An isoleucine in a surface loop is the hub of this site on a DUF4144 family protein from Photobacterium sanguinicancri. Acidic side chains and a small hydrophobic patch lie nearby, and the binder is a helical miniprotein of 68 residues.

Target sequence: MVSWPAILKLEGDSELTYFASQAQWNDSDDVHQAIYSDEDMLIDVTGKIFKLLEQPTQASLSMPEPVPSSSTIQLRSDNTSLYLDQICDLIKLHQSCIGDCCIAKISFPSIKHAIQSLAPAK

Starting binder: NQMRQAYRRQRQLPEERQKELYKRAEEILRERGELDQIDPSLPPLQRRIERQSRIYGLIDEFIREQQQ

Computed backbone of the complex, before any changes:
């Protein structure tokens, strides 16, 4: 489904958010609290775009319900993708937004390298 | 959580009314300077949640006033 790591792009905000794994995504309280629109997207390591949809858990789809009901964000592919240069452009805007880097010479050999560049430093 | 329930209540309105209420709430909060008080150093999701909490909370107040 999603090929992690991935980056979240929110409409109206140039700062990107990096997620290393499905577990990190699932465990983020902020992910489940926010309300999303069609302009928001998650972009995975292959460049595939996922939309963010509020959906009840599998337990609320007619399963036995001792699981507390909660909303979770379902990721749905819309069968579109970004190219490497588009992802590089997103990263340039991100770096400019956080004031961390001159944007000169931001170039990556692949989408995987580009997205991994946003991983938190150790 | 309270924000999401407020959001769900306003989704029962016609789409044109939802857009109208959102614009009105946003304008009011901007005039009060409350949108400018959101800490820019917060992560993007937290900034989004703070903004949405204020907007949908105000819309929910509008809806409750109309129902009384």
């Amino acid at each position: 489904m999603v090929s992690w790591p991935a980056i979240l792009k929110l409409e109206g905000d140039s700062e990107l958010t990096y997620f290393a794994s499905q577990a990190q995504w699932n465990d983020s309280d902020d992910v489940h609290q926010a309300i999303y629109s069609d302009e928001d997207m998650l972009i995975d390591v292959t460049g595939k775009i996922f939309k963010l949809l509020e959906q009840p858990t599998q337990a609320s789809l007619s399963m036995p319900e001792p699981v507390p009901s909660s909303s979770t964000i379902q990721l749905r592919s819309d069968n579109t993708s970004l190219y490497l240069d588009q992802i590089c452009d997103l990263i340039k805007l991100h770096q400019s937004c956080i004031g961390d880097c001159c944007i000169a010479k931001i170039s990556f050999p692949s989408i995987k390298h580009a997205i991994q560049s946003l991983a938190p430093a150790k | 959580n309270q924000m999401r329930q407020a959001y769900r209540r306003q989704r029962q309105l016609p789409e044109e009314r939802q857009k109208e209420l959102y614009k009105r709430a946003e304008e009011i909060l901007r005039e009060r300077g409350e949108l400018d008080q959101i800490d820019p150093s917060l992560p993007p999701l937290q900034r989004r949640i703070e903004r949405q909490s204020r907007i949908y909370g105000l819309i929910d107040e509008f809806i409750r006033e109309q129902q009384q």

All structures and binding outcomes here are computed predictions, not measurements.

The binder's Met3 and Tyr7 in helix 1, and Gln52 and Tyr56 in helix 3, surround that isoleucine, the target's Ile35. Binder Leu45 rests on the hydrophobic patch, while several binder arginines pair with target carboxylates. Each step mutates the parent sequence, the best design so far, and mutations are kept only where stated.

## Step 1: Gln46Arg

The predicted binding call for Gln46Arg is essentially no change. This helix 3 position trades a hydrogen bond to the target's Asp30 for a salt bridge. Either polar partner seems to serve, perhaps because the cost of shedding water offsets the added attraction.

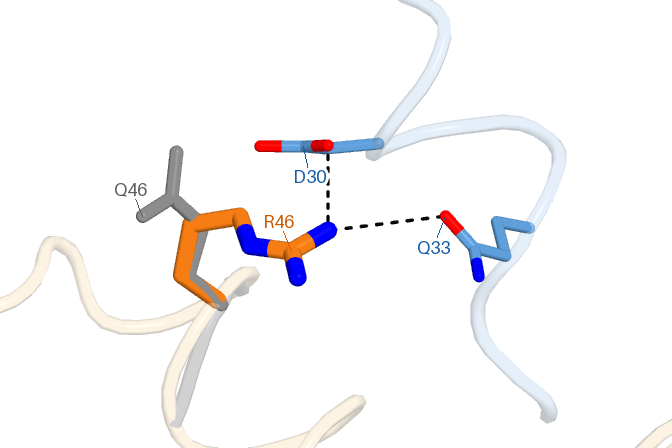
Gln46Arg near target Asp30 and Gln33, with the old side chain gray, the new one orange and target residues blue. Each close-up shows one of several predicted models, with close polar atoms joined by dashes; the text follows the consensus of the predictions, so the two can differ.

## Step 2: Met3Gln and Pro44Gln

Predicted affinity following Met3Gln and Pro44Gln turns out lower. Gln3 gives up packing on the target's Ile35 for a hydrogen bond to the Gln33 backbone. In helix 3, Pro44 meets only target Glu15, whereas Gln44 hydrogen-bonds to Thr17 and the backbone of Leu8, Leu10 and Glu15. However, binder Leu45 loses target Tyr36. The new polar contacts may not repay the lost hydrophobic packing, though neither mutation is isolated.

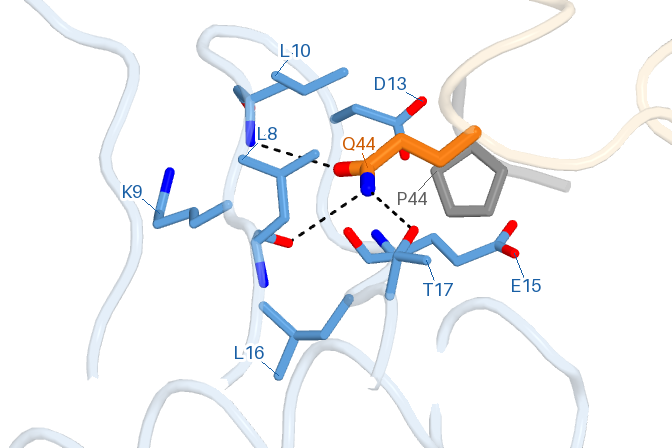
Pro44Gln beside target Leu8, Leu10, Glu15 and Thr17.

## Step 3: Tyr7Val and Arg47Asn

With Tyr7Val and Arg47Asn, modelled binding weakens sharply, and the binder cannot be placed reliably. In the parent, Tyr7 covers the target's Ile35 and Arg47 forms salt bridges with Asp13 and Glu15. Losing both a large ring and a charge could undermine both helices' hold.

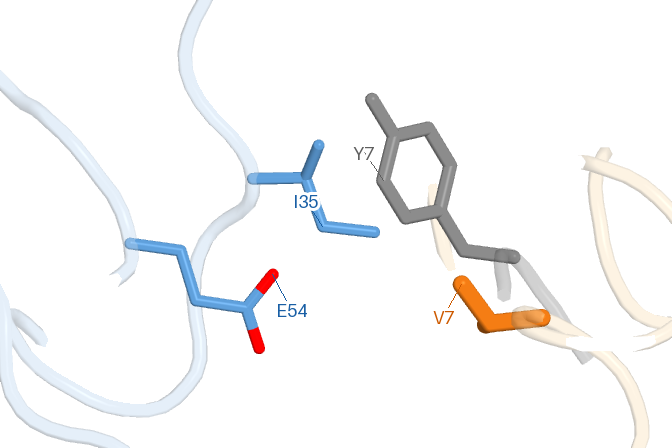
Tyr7Val laid onto the parent's pose, near target Ile35 and Glu54.

## Step 4: Gln52Asn

The predicted binding call for Gln52Asn is a gain, and this becomes the parent sequence. Like glutamine, asparagine packs on the target's Ile35 and hydrogen-bonds to its backbone, while binder Arg8 loses a hydrogen bond to target Ser71. These contacts do not explain the gain, though a shorter amide may have less flexibility to give up on binding.

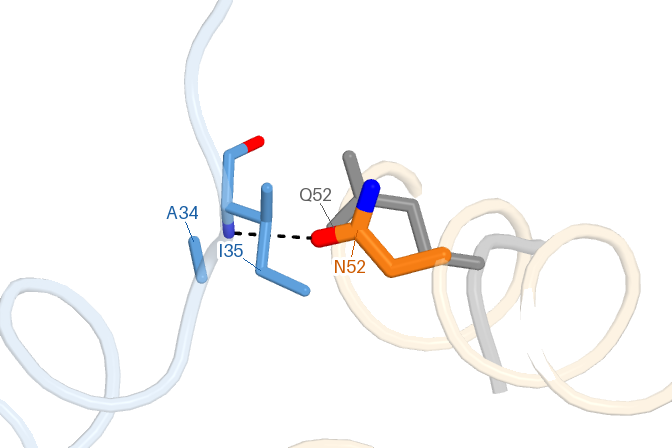
Gln52Asn beside target Ala34 and Ile35.

## Step 5: Arg48Glu and Tyr56Ile

Computed affinity following Arg48Glu and Tyr56Ile turns out far lower, with no trustworthy complex. The parent's Arg48 lies against target Leu10, hydrogen-bonds to the Glu11 and Ile35 backbone, and pairs with Asp40. Glutamate cannot donate those bonds and would probably repel Asp40. Replacing the Tyr56 ring, which rests on Ile35, may add to the loss.

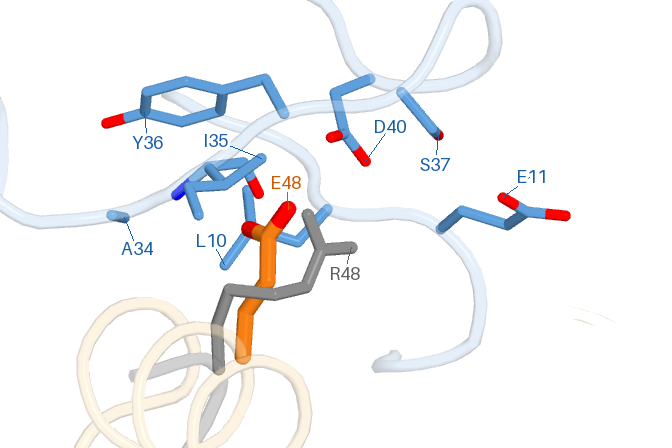
Arg48Glu laid onto the parent's pose, among target Leu10, Glu11, Ile35 and Asp40.

## Step 6: Tyr7Phe and Arg47Asn

With Tyr7Phe and Arg47Asn, predicted binding weakens greatly. Phe7 keeps the packing on target Ile35 and also reaches Glu54. Asn47 makes no lasting contact, so the salt bridges to Asp13 and Glu15 disappear, and binder Gln46 lets go of Asp30. The missing charge is the likelier cause, although it is not tested alone.

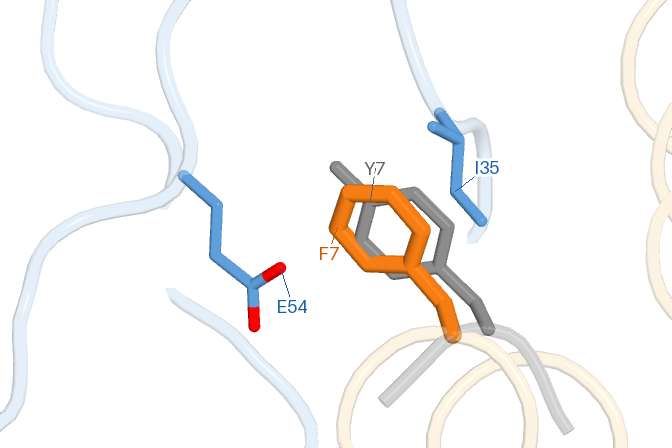
Tyr7Phe beside target Ile35 and Glu54.

## Step 7: Asn1Glu and Arg4Lys

The predicted binding call for Asn1Glu and Arg4Lys is a large loss. The binder's terminal Asn1 only grazes the target, and Glu1 finds no stable partner. In helix 1, Lys4 keeps arginine's salt bridge to target Glu54 and its hydrogen bonds to the His32 and Ala34 backbone, but loses the bond to Gln33 and the packing on Ser71. Arginine's broad guanidinium may fit this backbone better, or Glu1 may be unwelcome near an acidic surface.

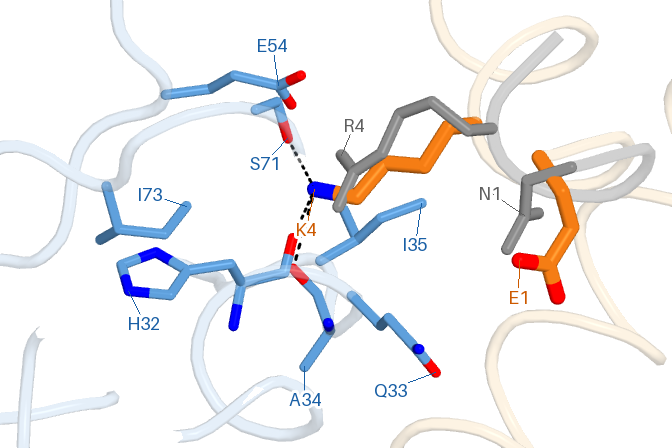
Arg4Lys and Asn1Glu, with target His32, Gln33, Ala34 and Glu54.

## Step 8: Tyr56Val

Modelled affinity following Tyr56Val turns out lower. Tyrosine reaches from helix 3 to pack on the target's Ile35, whereas valine hardly makes contact. This single mutation suggests that the position needs reach as well as hydrophobicity.

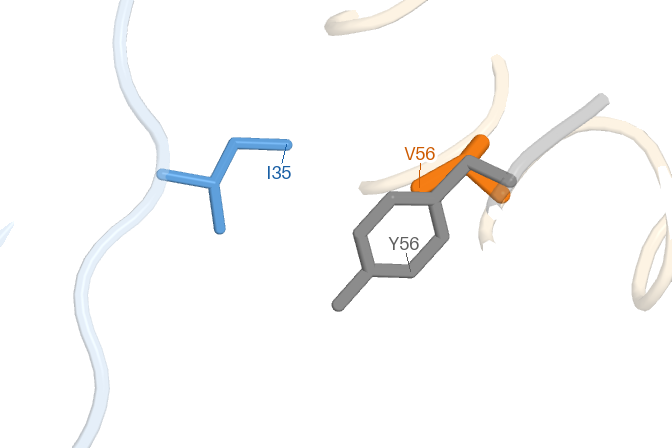
Tyr56Val beside target Ile35.

## Step 9: Arg48Val and Ile49Leu

With Arg48Val and Ile49Leu, predicted binding weakens. Val48 still touches the target's Leu10 but gives up the backbone hydrogen bonds and the Asp40 salt bridge. Leu49 sits against Asp30, Gln33 and Ala34 as isoleucine does, so the lost polar network at position 48 is the more plausible cause.

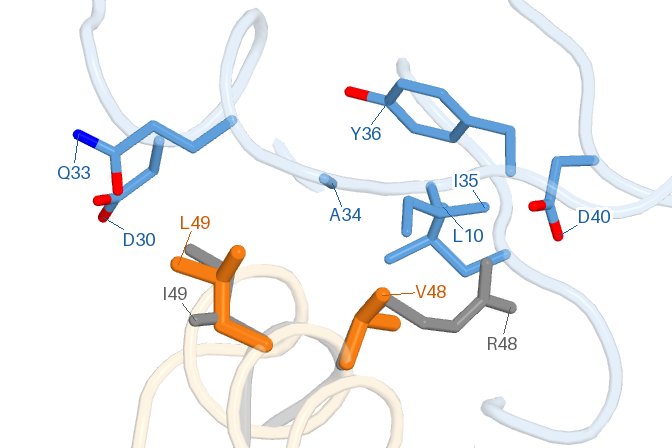
Arg48Val and Ile49Leu among target Leu10, Asp30, Ala34 and Asp40.

## Step 10: Asn1Trp and Gln46Met

The computed binding call for Asn1Trp and Gln46Met is a large loss. Trp1 has no consistent target contact, and Met46 merely brushes Asp30, losing glutamine's hydrogen bond. Binder Arg11 gains a salt bridge to target Glu54. Leaving Asp30 without this polar partner may be costly, but an effect of tryptophan cannot be excluded.

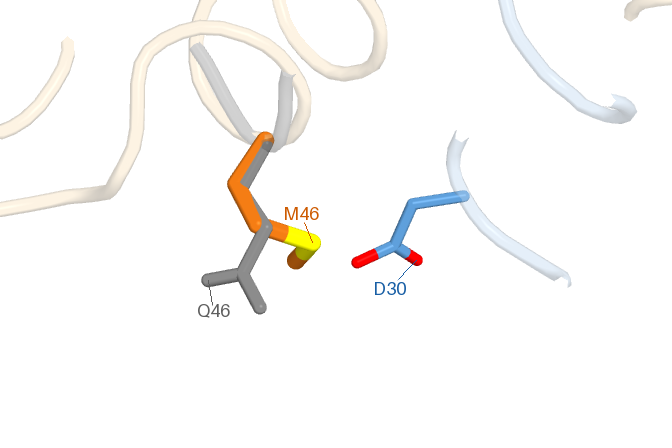
Gln46Met beside target Asp30.

## Step 11: Pro44His

Predicted affinity following Pro44His turns out lower. Histidine spreads beyond the target's Glu15 onto Leu10, Asp13 and Leu16, and hydrogen-bonds to Thr17 and the Glu15 backbone. Meanwhile, binder Leu45 loses target Leu10 and Tyr36. As with glutamine in step 2, a larger residue here seems to gain contacts by unseating its neighbor.

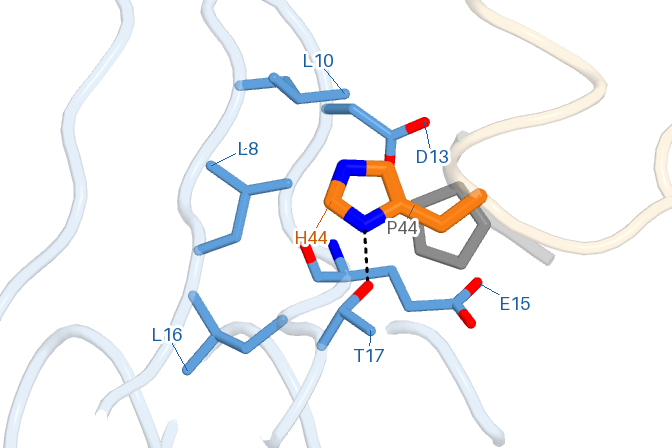
Pro44His among target Leu10, Asp13, Glu15, Leu16 and Thr17.

## Step 12: Pro44Lys and Asn52Val

With Pro44Lys and Asn52Val, modelled binding weakens severely, and no dependable pose emerges. Valine's side chain cannot replace the hydrogen bond from Asn52 to the target's Ile35 backbone, and lysine replaces the compact proline beside Glu15. Either could contribute.

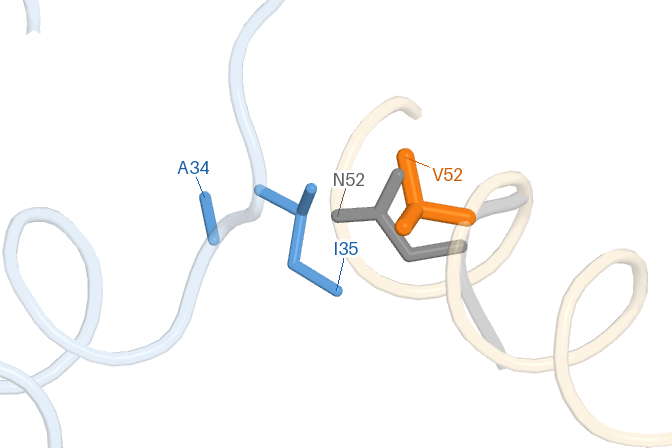
Asn52Val laid onto the parent's pose, beside target Ala34 and Ile35.

## Step 13: Asn1Ser and Arg8His

The predicted binding call for Asn1Ser and Arg8His is a gain, and both enter the parent sequence. Ser1 makes no lasting target contact. In helix 1, His8 packs against the target's Glu54 in place of arginine's salt bridge, and binder Arg4 loses its bond to the His32 backbone. Arg4 still pairs with Glu54, so a second charge may be dispensable, but the contacts do not account for the gain or assign it to either mutation.

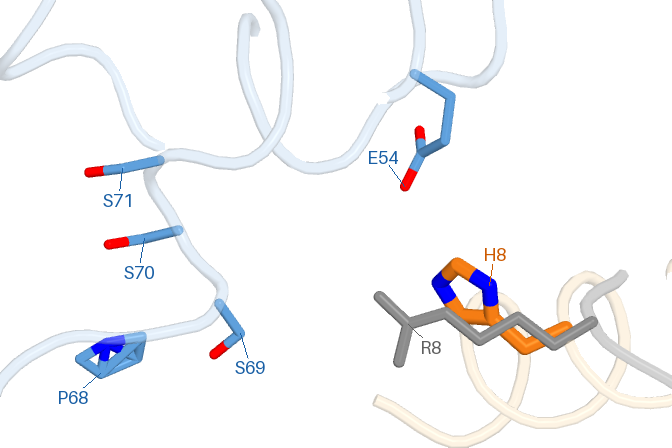
Arg8His near target Glu54, Pro68 and Ser71.

## Step 14: Tyr7Leu

Computed affinity following Tyr7Leu turns out lower. Leucine still packs on the target's Ile35, and binder Arg4 regains its bond to the His32 backbone. No lost contact explains the result, although tyrosine's broad ring may cover Ile35 more fully.

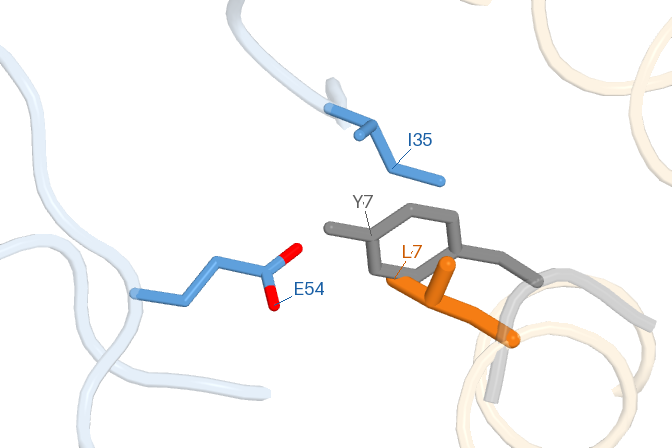
Tyr7Leu beside target Ile35 and Glu54.

## Step 15: Tyr7Val and Leu45Val

With Tyr7Val and Leu45Val, predicted binding weakens sharply. Val7 still touches the target's Ile35, but binder Asn52 no longer packs there. Val45 keeps target Asp30 and Val31 while losing Leu8, Leu10 and Tyr36. Valine appears too short for the hydrophobic patch, though the smaller residue at position 7 probably shares the cost.

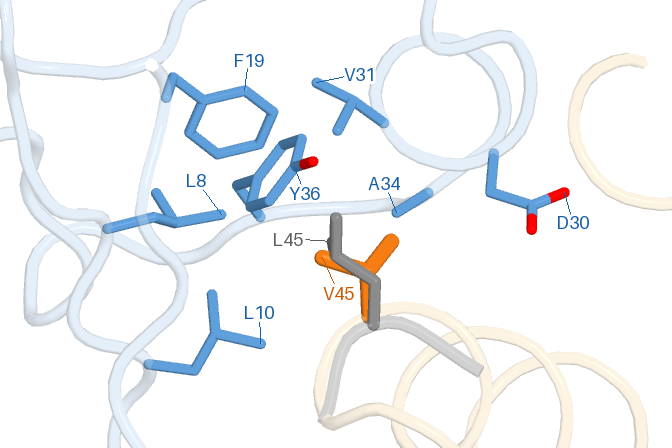
Leu45Val facing target Leu8, Leu10, Val31 and Tyr36.

## Step 16: Arg47Lys

The modelled binding call for Arg47Lys is about no change, so the parent stays. Lysine keeps the salt bridge to target Asp13 and drops the one to Glu15, while binder Pro44 gains contact with Asp13. Taken with the asparagine variants, this suggests that positive charge matters more here than its exact shape.

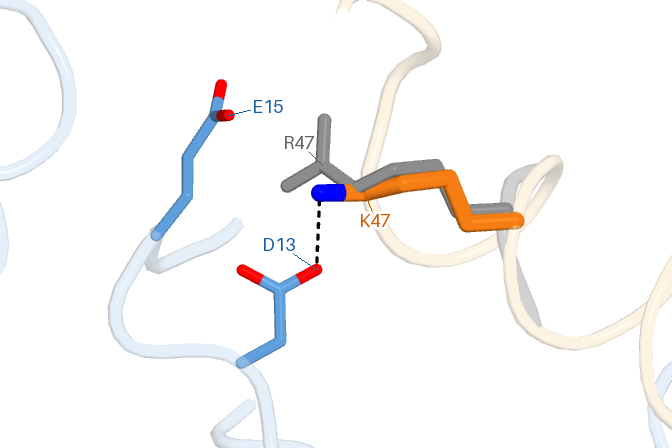
Arg47Lys beside target Asp13 and Glu15.

## Step 17: Tyr7Asn and Asn52Trp

Predicted affinity following Tyr7Asn and Asn52Trp turns out far lower. Both new residues touch the target's Ile35, but Trp52 makes no hydrogen bond to its backbone, and binder Arg4 shifts a backbone bond from Gln33 to His32. The lost bond, tryptophan's bulk and the missing ring at position 7 are all plausible causes.

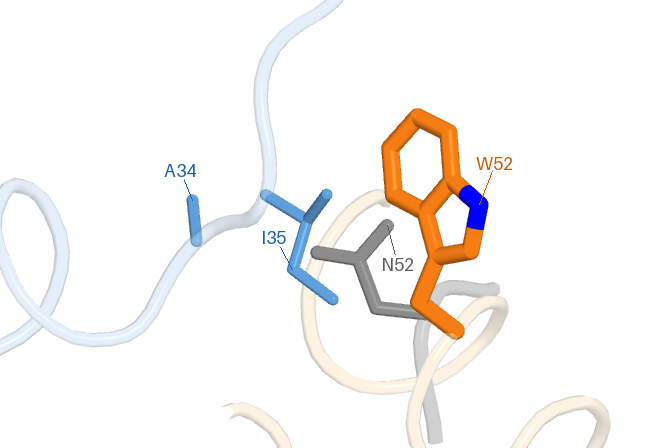
Asn52Trp beside target Ala34 and Ile35.

## What the target wants

The best design carries Asn1Ser, Arg8His and Gln52Asn. It has a confidently modelled interface and is predicted to bind better than the start.

Final binder: SQMRQAYHRQRQLPEERQKELYKRAEEILRERGELDQIDPSLPPLQRRIERNSRIYGLIDEFIREQQQ

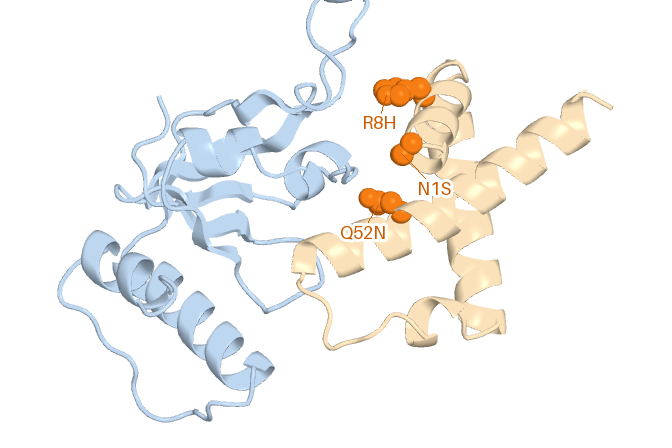
The final complex, with the target pale blue, the binder pale orange and the side chains that differ from the start as orange spheres.

The predictions favor enclosing the target's Ile35 with binder Met3, Tyr7 and Tyr56, while a short amide at position 52 bonds to its backbone. They favor leucine at 45 on the patch formed by target Leu8, Leu10, Val31 and Tyr36, flanked by a compact proline at 44, with Ile49 against Ala34.

Around that core, the models prefer arginines at binder positions 4 and 48, which combine backbone hydrogen bonds with salt bridges to target Glu54 and Asp40. Position 47 accepts arginine or lysine beside Asp13, position 46 accepts glutamine or arginine beside Asp30, and position 8 needs no arginine. Much of this rests on paired mutations, so individual contributions remain uncertain.

The predictions argue against shrinking the tyrosines or Leu45, removing the positive charge at 47 or 48, placing hydrophobic side chains at 46 or 52, and enlarging position 44, even when that adds contacts.